Scientist: The target is ubiquitin-conjugating enzyme E2 C, and the binder is a nanobody.
Target sequence: MASQNRDPAAASVAAARKGAEPSRGAARGPVGKRLQQELMTLVMSGDKGISAFPESDNLFKWVGTIHGAAGTVYEDLRYKLSLEFPSGYPYNAPTVKFLTPCYHPNVDTQGNICLDILKNKWSALYDVRTILLSIQSLLGEPNTDSPLNTHAAELWKNPTAFKKYLQETYSKQVSSQDP
Starting binder sequence: QVQLVESGGGLVQAGGSLRLSCAVSGRTDGLAYMGWFRQAPGKEREFVAGIFWRSGSAYVADSAKGRFTISRDNAKNSVYLQMDSLKPEDTALYYCAAIRLRRTSSGRSYGDEVYWGQGTQVTVSS

Structure prediction before any mutation:
């Protein structure tokens, strides 16, 4: 167990709030205040190709959007992500998954993302903006050494073929979903 | 498109009050959040106050807590910032911003758009 997770009082409070729909009191607590500040950071930074907003004004669950960066095979593609914040945030990492099917070496068919900052390299200094920028960067710079999708990792070696397959699967999987 | 029109800025003495207004026109379906930001000369733009459109949940920056109040009028698509006990440090260009969620025909959100007004000057003299 990591040393930062050994406080039984903090763990008890975190466990009591995990998975709970935010109430007015929870949204005004320290986690809710932190998340509202993170929303304002996104608004003020204006980073192109990323955005996020709380789902149904629920600060503990957001929908994010990432555009593939220009010059990558993901250019012109758009992806939705879910971000779920535990009651122990920001000391515990949020759960982040692709909602839009994403063909990528580090993304599985369930939308799970293999990215170190979402797990063993998480830091309480990171925020939603950092997460979204990091995932956008991952799209164009996959880690092919330990892939979640071995087909994508192999095809990555041929960028023209990768792009063709990516666009075909995106058209089938994403266009059939109400965008 | 969405257009934001701020009004109510001006020159006021320290200790005085001003009320800023921001009206949203054009495409207002999916309006989700409105807020006030400010930028003083030589400083970065900072959050002042904001309000979630549907719930009415309001947040005010620590620098303005107890002095500024944000409110909304959903029928007029307008947000207001009541600024009391003004200090020279409140001198800035005040921007209104709105977040509109893009929605599919099924009603699911799939992105957002941030719109900014042109700003209204608030000057607080000592």
């Amino acid at each position: 167990m990591a040393s930062q997770n050994r406080d039984p009082a903090a763990a008890s409070v975190a466990a009591a709030r995990k998975g709970a729909e935010p109430s007015r009191g929870a949204a005004r607590g320290p986690v809710g205040k932190r998340l509202q500040q993170e929303l304002m950071t996104l608004v003020m930074s204006g980073d192109k190709g990323i955005s996020a907003f709380p789902e149904s004004d629920n600060l503990f669950k957001w929908v994010g959007t990432i555009h593939g960066a220009a010059g990558t095979v993901y250019e012109d593609l758009r992806y939705k992500l879910s971000l779920e914040f535990p009651s122990g945030y920001p000391y515990n990492a949020p759960t982040v998954k692709f909602l839009t099917p994403c063909y990528h070496p580090n993304v599985d068919t369930q939308g799970n993302i293999c990215l170190d900052i979402l797990k063993n390299k998480w830091s309480a200094l990171y925020d939603v903006r950092t997460i979204l920028l990091s995932i956008q960067s991952l799209l164009g710079e996959p880690n092919t050494d330990s892939p979640l999708n071995t087909h994508a990792a192999e095809l990555w070696k041929n960028p023209t073929a990768f792009k063709k397959y990516l666009q075909e699967t995106y058209s089938k999987q994403v266009s059939s979903q109400d965008p | 498109q969405v257009q934001l029109v701020e009004s109510g800025g001006g020159l006021v003495q320290a200790g005085g009050s001003l009320r800023l207004s921001c009206a949203v026109s054009g495409r207002t379906d999916g309006l989700a959040y409105m807020g006030w930001f400010r930028q003083a000369p030589g400083k970065e733009r900072e959050f002042v106050a904001g309000i979630f459109w549907r719930s009415g949940s309001a947040y005010v920056a620590d620098s303005a807590k107890g002095r500024f109040t944000i409110s909304r009028d959903n029928a007029k698509n307008s947000v207001y910032l009541q600024m009391d006990s003004l200090k020279p440090e409140d001198t800035a260009l005040y921007y209104c911003a709105a977040i509109r969620l893009r929605r599919t025909s099924s009603g699911r959100s799939y992105g957002d758009e941030v719109y900014w007004g042109q700003g209204t000057q608030v000057t607080v003299s000592s």
Every structure here is a computed model, and every effect on binding is a prediction drawn from such models, not a measurement.

Scientist: The first step makes two substitutions: A to V at position 32, in CDR1, and Y to E at position 110, in CDR3. What do the predictions say?

Colleague: The pair is expected to hurt, so the working design stays as it is. V32 still rests on the target's F53, as A32 did. At 110, Y lies against the target's K80, while E only grazes T65 and R78. The binder's Y59 also loses its hydrogen bond to the backbone of A27. A likely reason is the loss of the broad aromatic surface at 110, which E's charge doesn't replace.

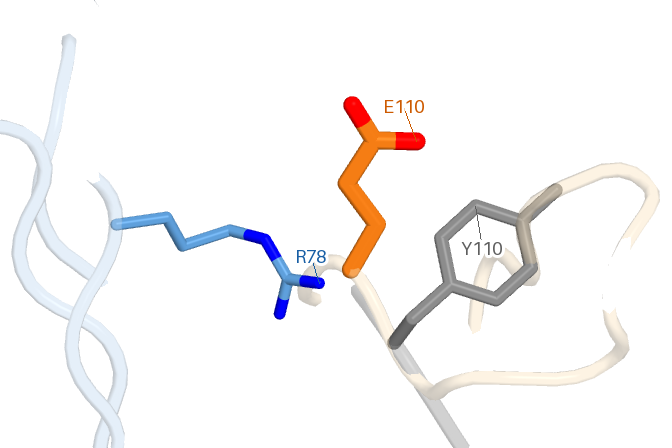
Y to E at position 110, with the target's R78 in blue, the old side chain in gray and the new one in orange; the old binder is laid onto the new pose. Throughout, dashed lines are the polar contacts of just the one model drawn; some don't hold up in repeat predictions, and the text doesn't count them.

Scientist: The next step puts V for Y at position 33, in CDR1, and H for Y at position 110. How does that fare?

Colleague: It is expected to hurt badly, and the working design is kept. Y33 hydrogen-bonds to the target's Q36 and lies against M40 and F53. With both substitutions in place, the model finds no reliable placement for the binder, so no new contacts can be read. V is probably too small to cover what Y33 covers, though H110 may share the blame.

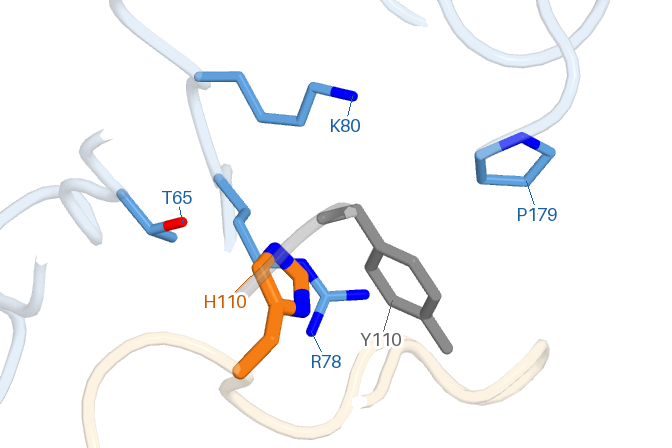
Y to H at position 110, with the target's T65, R78, K80 and P179; the variant is laid onto the earlier design's pose.

Scientist: Now two more CDR3 positions: G to Q at position 111 and V to A at position 114. Help or hurt?

Colleague: Hurt, and by a wide margin; neither is carried forward. G111 lightly touches the target's S51 and T65, whereas Q111 brushes R78 and K80. V114 has a slight contact with V43 that A114 loses. Elsewhere, the binder's D62 gives up its salt bridge with the target's K33. That lost charge pairing may account for part of the drop, but the two substitutions can't be separated.

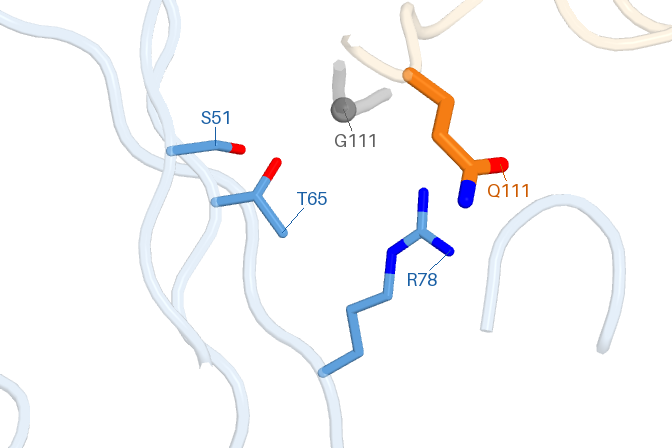
G to Q at position 111, with the target's S51, T65 and R78.

Scientist: Then a triple: Y to E at position 33, S to G at position 57 in CDR2, and R to L at position 102 in CDR3. What is the prediction?

Colleague: This one, too, is expected to hurt badly, leaving the working design unchanged. Y33 holds Q36, M40 and F53, S57 makes only a faint contact with R28, and R102 sits near the target's R78, a like charge. No dependable pose emerges for the variant. The likeliest culprit is E33, since a charged side chain suits greasy M40 and F53 poorly, but the step doesn't isolate it.

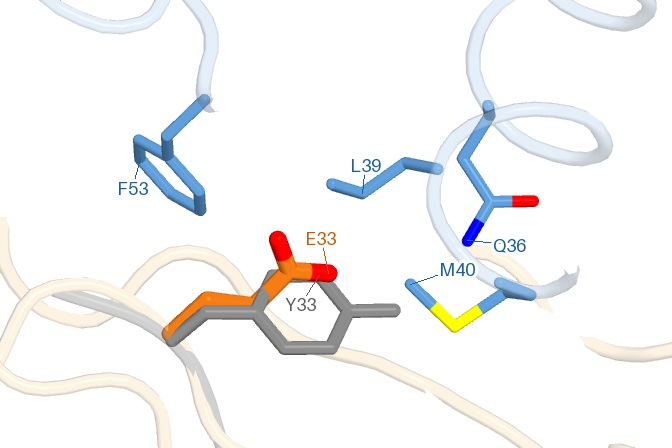
Y to E at position 33, with the target's Q36, L39, M40 and F53; the variant is laid onto the earlier design's pose.

Scientist: Next come L to Q at position 101 and S to G at position 106, both in CDR3. Where does that leave us?

Colleague: The pair is expected to help, and it becomes the working design. Q101 still lies against F53, as L101 did, while G106 loses the hydrogen bond S106 made to the target's D178. Y59's bond to A27 goes as well. In return, D112 gains a backbone hydrogen bond to S51, and V114 settles against V43. Those gains may outweigh the losses, though the contacts don't show which substitution brings them.

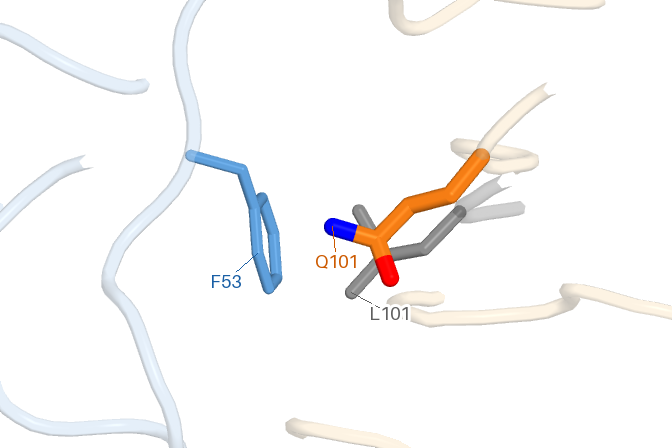
L to Q at position 101, with the target's F53.

Scientist: On that new background, R to I at position 108 and G to H at position 111, again in CDR3. Does it gain anything?

Colleague: No, it is expected to hurt, and the working design stands. I108 does gain a backbone hydrogen bond to K80, where R108 had only passing contact with K80 and Q177. But G111 gives up its backbone hydrogen bond to T65, and H111 merely skims H67. D112's backbone bond to S51 disappears too. Perhaps a bulky side chain at 111 disturbs this stretch, which would also fit the earlier Q.

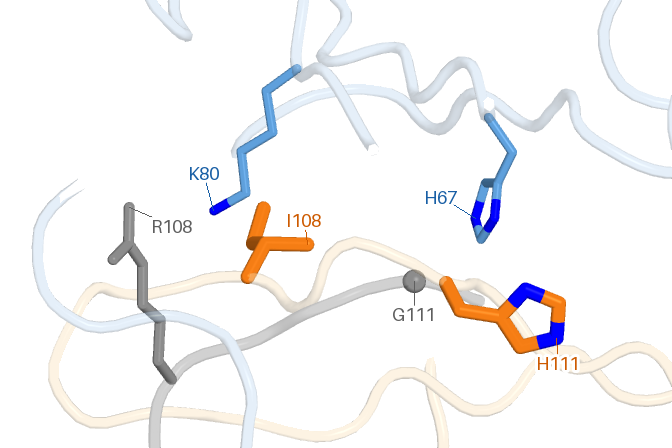
R to I at position 108 and G to H at position 111, with the target's H67 and K80; the old binder is laid onto the new pose.

Scientist: What about Y to L at position 59, in CDR2, together with Y to S at position 110?

Colleague: Together they are expected to hurt a great deal, so neither is kept. Y59 lies against the target's Q36 and L59; the binder's L59 keeps Q36 but loses the target's L59. Y110 covers R78, while S110 makes only fleeting contacts. The whole pose shifts as well. Giving up two aromatic rings at once plausibly loosens the fit, though their shares can't be told apart.

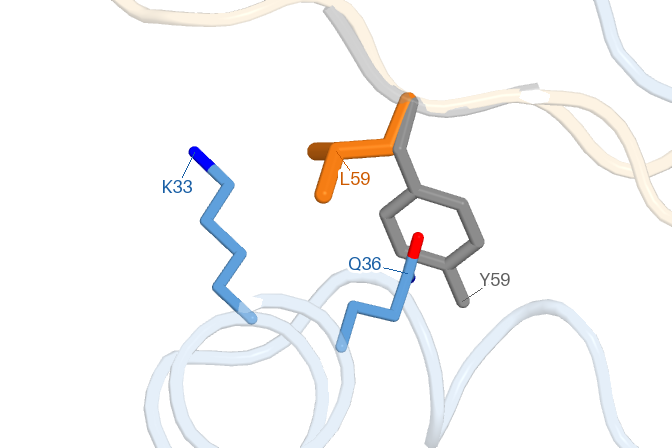
Y to L at position 59, with the target's K33 and Q36; the old binder is laid onto the new pose.

Scientist: Another triple: A to T at position 32, I to L at position 99 in CDR3, and R to L at position 108. Better or worse?

Colleague: Far worse, by prediction, and the working design holds. Yet T32 still touches F53, L99 still sits against V43 and F53, and L108 gains a backbone hydrogen bond to K80. The visible costs lie elsewhere: F37 leaves V43, Y110 leaves R78, and D112 drops its backbone bond to S51. These contacts don't fully explain so large a loss.

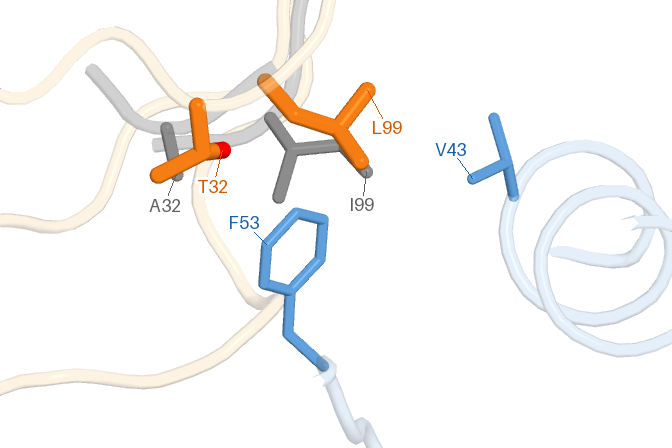
I to L at position 99 and A to T at position 32, with the target's V43 and F53.

Scientist: Consider A to P at position 58, in CDR2, with R to S at position 102. Any effect?

Colleague: Practically none is expected; the variant ranks about level, and the working design is retained. A58 makes a backbone hydrogen bond to the target's R28, which P58 lacks. R102 only skims H67, and S102 touches nothing steadily. Both residues probably sit at the margin of the interface, where little binding is at stake.

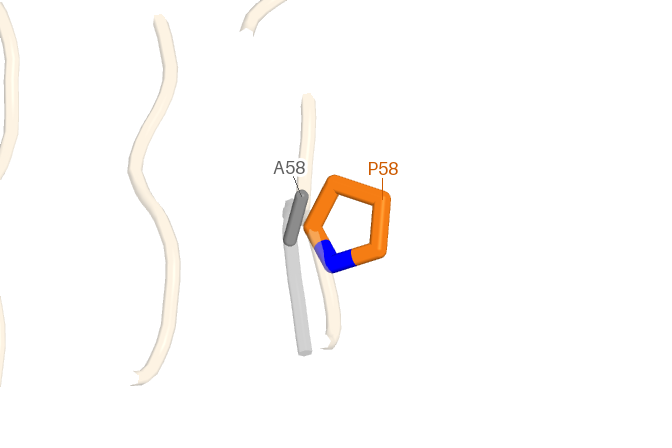
A to P at position 58, where no target residue is close enough to be drawn.

Scientist: Now Y to T at position 33, I to V at position 99, and Y to Q at position 110. What happens?

Colleague: The set is expected to hurt severely, and it is dropped. In the working design, Y33 rests on M40 and F53, I99 on V43 and F53, and Y110 on R78. The variant has no trustworthy pose, so its contacts are unknown. All three substitutions trim or remove nonpolar or aromatic surface, which may be the common problem, but no single one can be blamed.

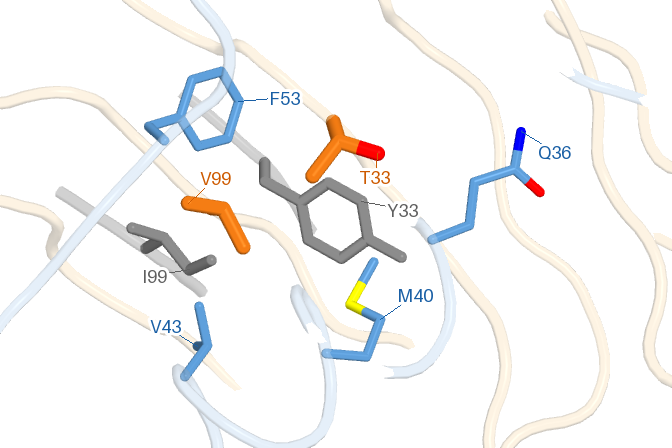
Y to T at position 33 and I to V at position 99, with the target's Q36, M40, V43 and F53.

Scientist: Position 59 comes up again, Y to L, this time with S to K at position 55, also in CDR2. The outcome?

Colleague: A large loss is expected, and the working design remains. S55 makes two hydrogen bonds to the target's D57, one from its backbone and one from its side chain. K55 stays against D57 but forms neither, even though its charge is opposite. L59 again keeps Q36 and loses the target's L59, and W116 loses M44. Fewer polar and aromatic contacts fit the drop, with the two shares unresolved.

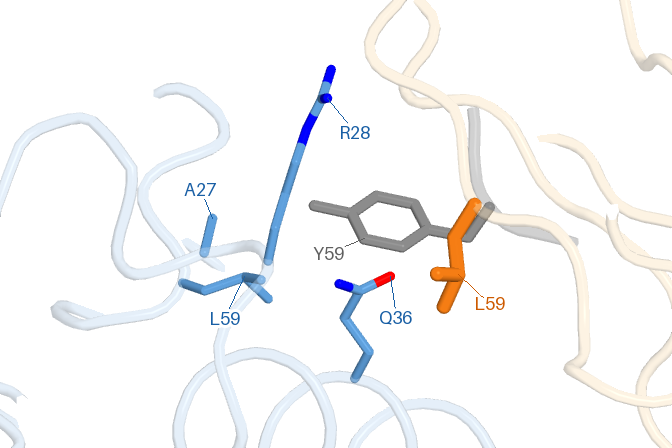
Y to L at position 59, with the target's A27, R28, Q36 and L59.

Scientist: Next, Y to I at position 33, R to K at position 108, and D to N at position 112 in CDR3. How is it ranked?

Colleague: Far below the working design, which therefore stays. Y33 covers M40 and F53, and D112 bonds to S51 through both backbone and side chain. R108 has only slight contacts. The variant again lacks a credible pose. I33 is greasy but not aromatic, so nonpolar character alone may not be enough there, though N112 could also contribute.

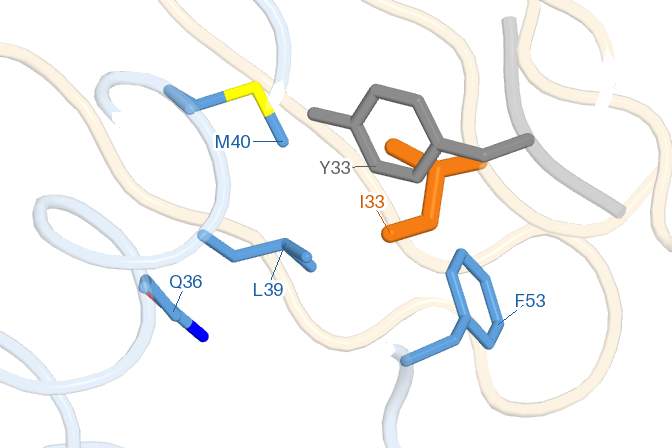
Y to I at position 33, with the target's Q36, L39, M40 and F53.

Scientist: R to K at position 108 returns, now beside S to D at position 109, in CDR3. Does this pairing do any better?

Colleague: Yes, it is expected to help, and it becomes the new working design. The contacts hardly say why: neither K108 nor D109 holds the target steadily, and the slight touches of R108 and S109 are lost. One possibility is that a negative charge at 109 is favored near the target's basic K80 and R78, even without a settled contact.

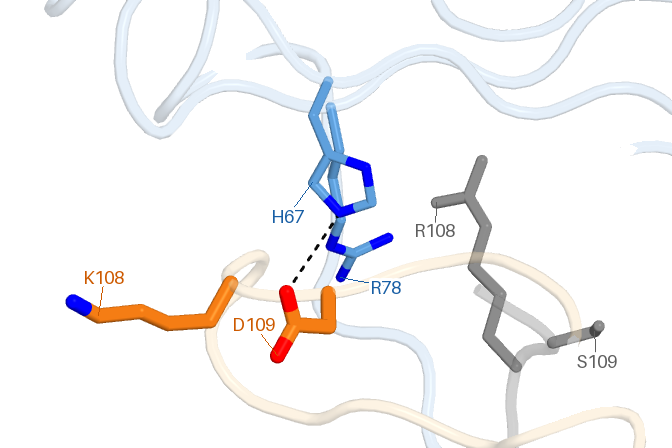
R to K at position 108 and S to D at position 109, with the target's H67 and R78; the old binder is laid onto the new pose.

Scientist: The following step restores three starting residues: Q to L at position 101, G to S at position 106, and D to S at position 109. Is anything recovered?

Colleague: No, the reversal is expected to hurt, so the working design is unchanged. L101 sits more firmly against F53 than Q101, and S109 gains a backbone hydrogen bond to K80. S106 finds no steady partner, and D112 moves off S51. Losing the negative charge at 109 is a plausible cause, but the three changes are tested together.

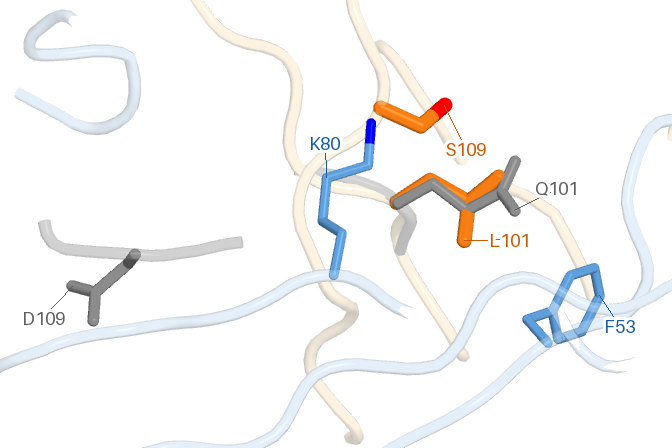
D to S at position 109 and Q to L at position 101, with the target's F53 and K80; the old binder is laid onto the new pose.

Scientist: Then Y to F at position 33, R to K at position 103 in CDR3, and K to Q at position 108. What is expected?

Colleague: This combination is expected to help, and it is carried forward. F33 loses the hydrogen bond to Q36 but keeps M40 and F53. K103, like R103, touches nothing steadily. Q108 gains a hydrogen bond to R78 and lies against D178, while D109 now forms a salt bridge with K80. The new polar and charged contacts probably make up for the lost bond, though the credit can't be divided.

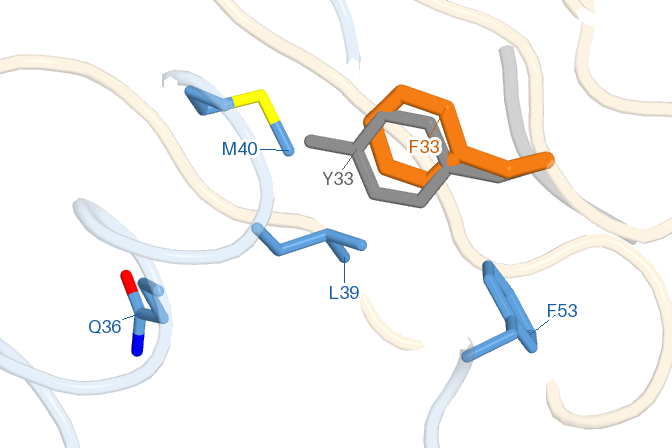
Y to F at position 33, with the target's Q36, L39, M40 and F53.

Scientist: And F to T at position 52, in CDR2, with D to H at position 109 and D to Q at position 112?

Colleague: That is expected to hurt badly, and the working design stands. F52 lies against L39, F53, P54 and D57; D109 pairs with K80; D112 bonds to S51. No reliable pose is found with all three replaced. The step strips out an aromatic ring and two negative charges, any of which could matter.

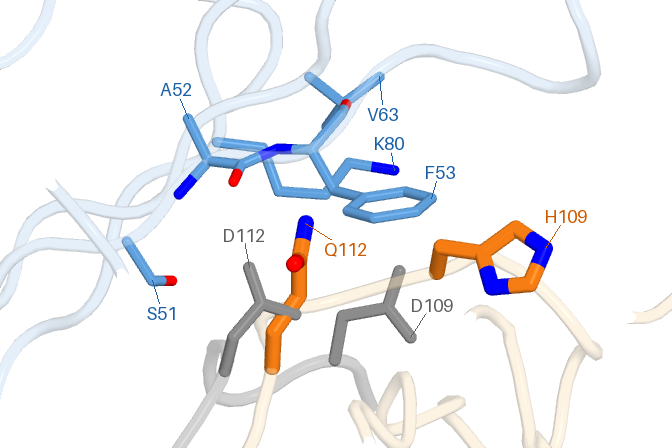
D to Q at position 112 and D to H at position 109, with the target's S51, A52, F53, V63 and K80.

Scientist: So which design finishes best?

Colleague: The one carrying F33, Q101, K103, G106, Q108 and D109. It is predicted to be far better than the start, with a confident modelled interface.
Final binder sequence: QVQLVESGGGLVQAGGSLRLSCAVSGRTDGLAFMGWFRQAPGKEREFVAGIFWRSGSAYVADSAKGRFTISRDNAKNSVYLQMDSLKPEDTALYYCAAIRQRKTSGGQDYGDEVYWGQGTQVTVSS

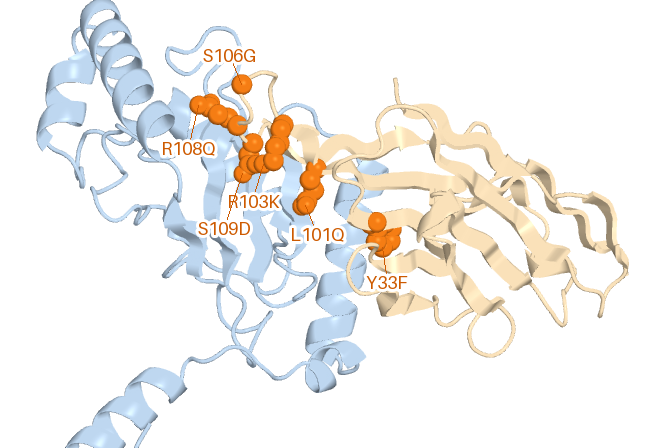
The whole final complex, with the target in pale blue, the binder in pale orange and the side chains that differ from the start as orange spheres.

Scientist: What does this target want from a binder?

Colleague: The predictions favor an aromatic residue at 33, against M40 and F53. Y and F both serve, while V, E, T and I all sit in variants that fall far behind, always with other changes. They also favor Y at 59, against Q36 and L59, since L does badly in two different pairings. F52 and I99 add nonpolar cover around F53, though their replacements are never tested alone.

Scientist: And the polar side?

Colleague: The target's basic K80 and R78 seem to favor D at 109, which ranks above S in both directions, though always in company. Q at 108 suits the final design, next to R78 and D178. Keeping D112 near S51, S55 near D57 and D62 near K33 looks sensible, as does keeping Y at 110, where E, H, S and Q appear only in losing combinations.

Scientist: What should be avoided?

Colleague: Side chains at 111, where Q and H both accompany losses, and small or charged residues at 33. Position 101 tolerates Q despite facing F53, so more greasy contact isn't automatically better. Positions 58 and 102 appear to matter little. Most of these lessons come from combined substitutions, so testing them singly would be the natural check.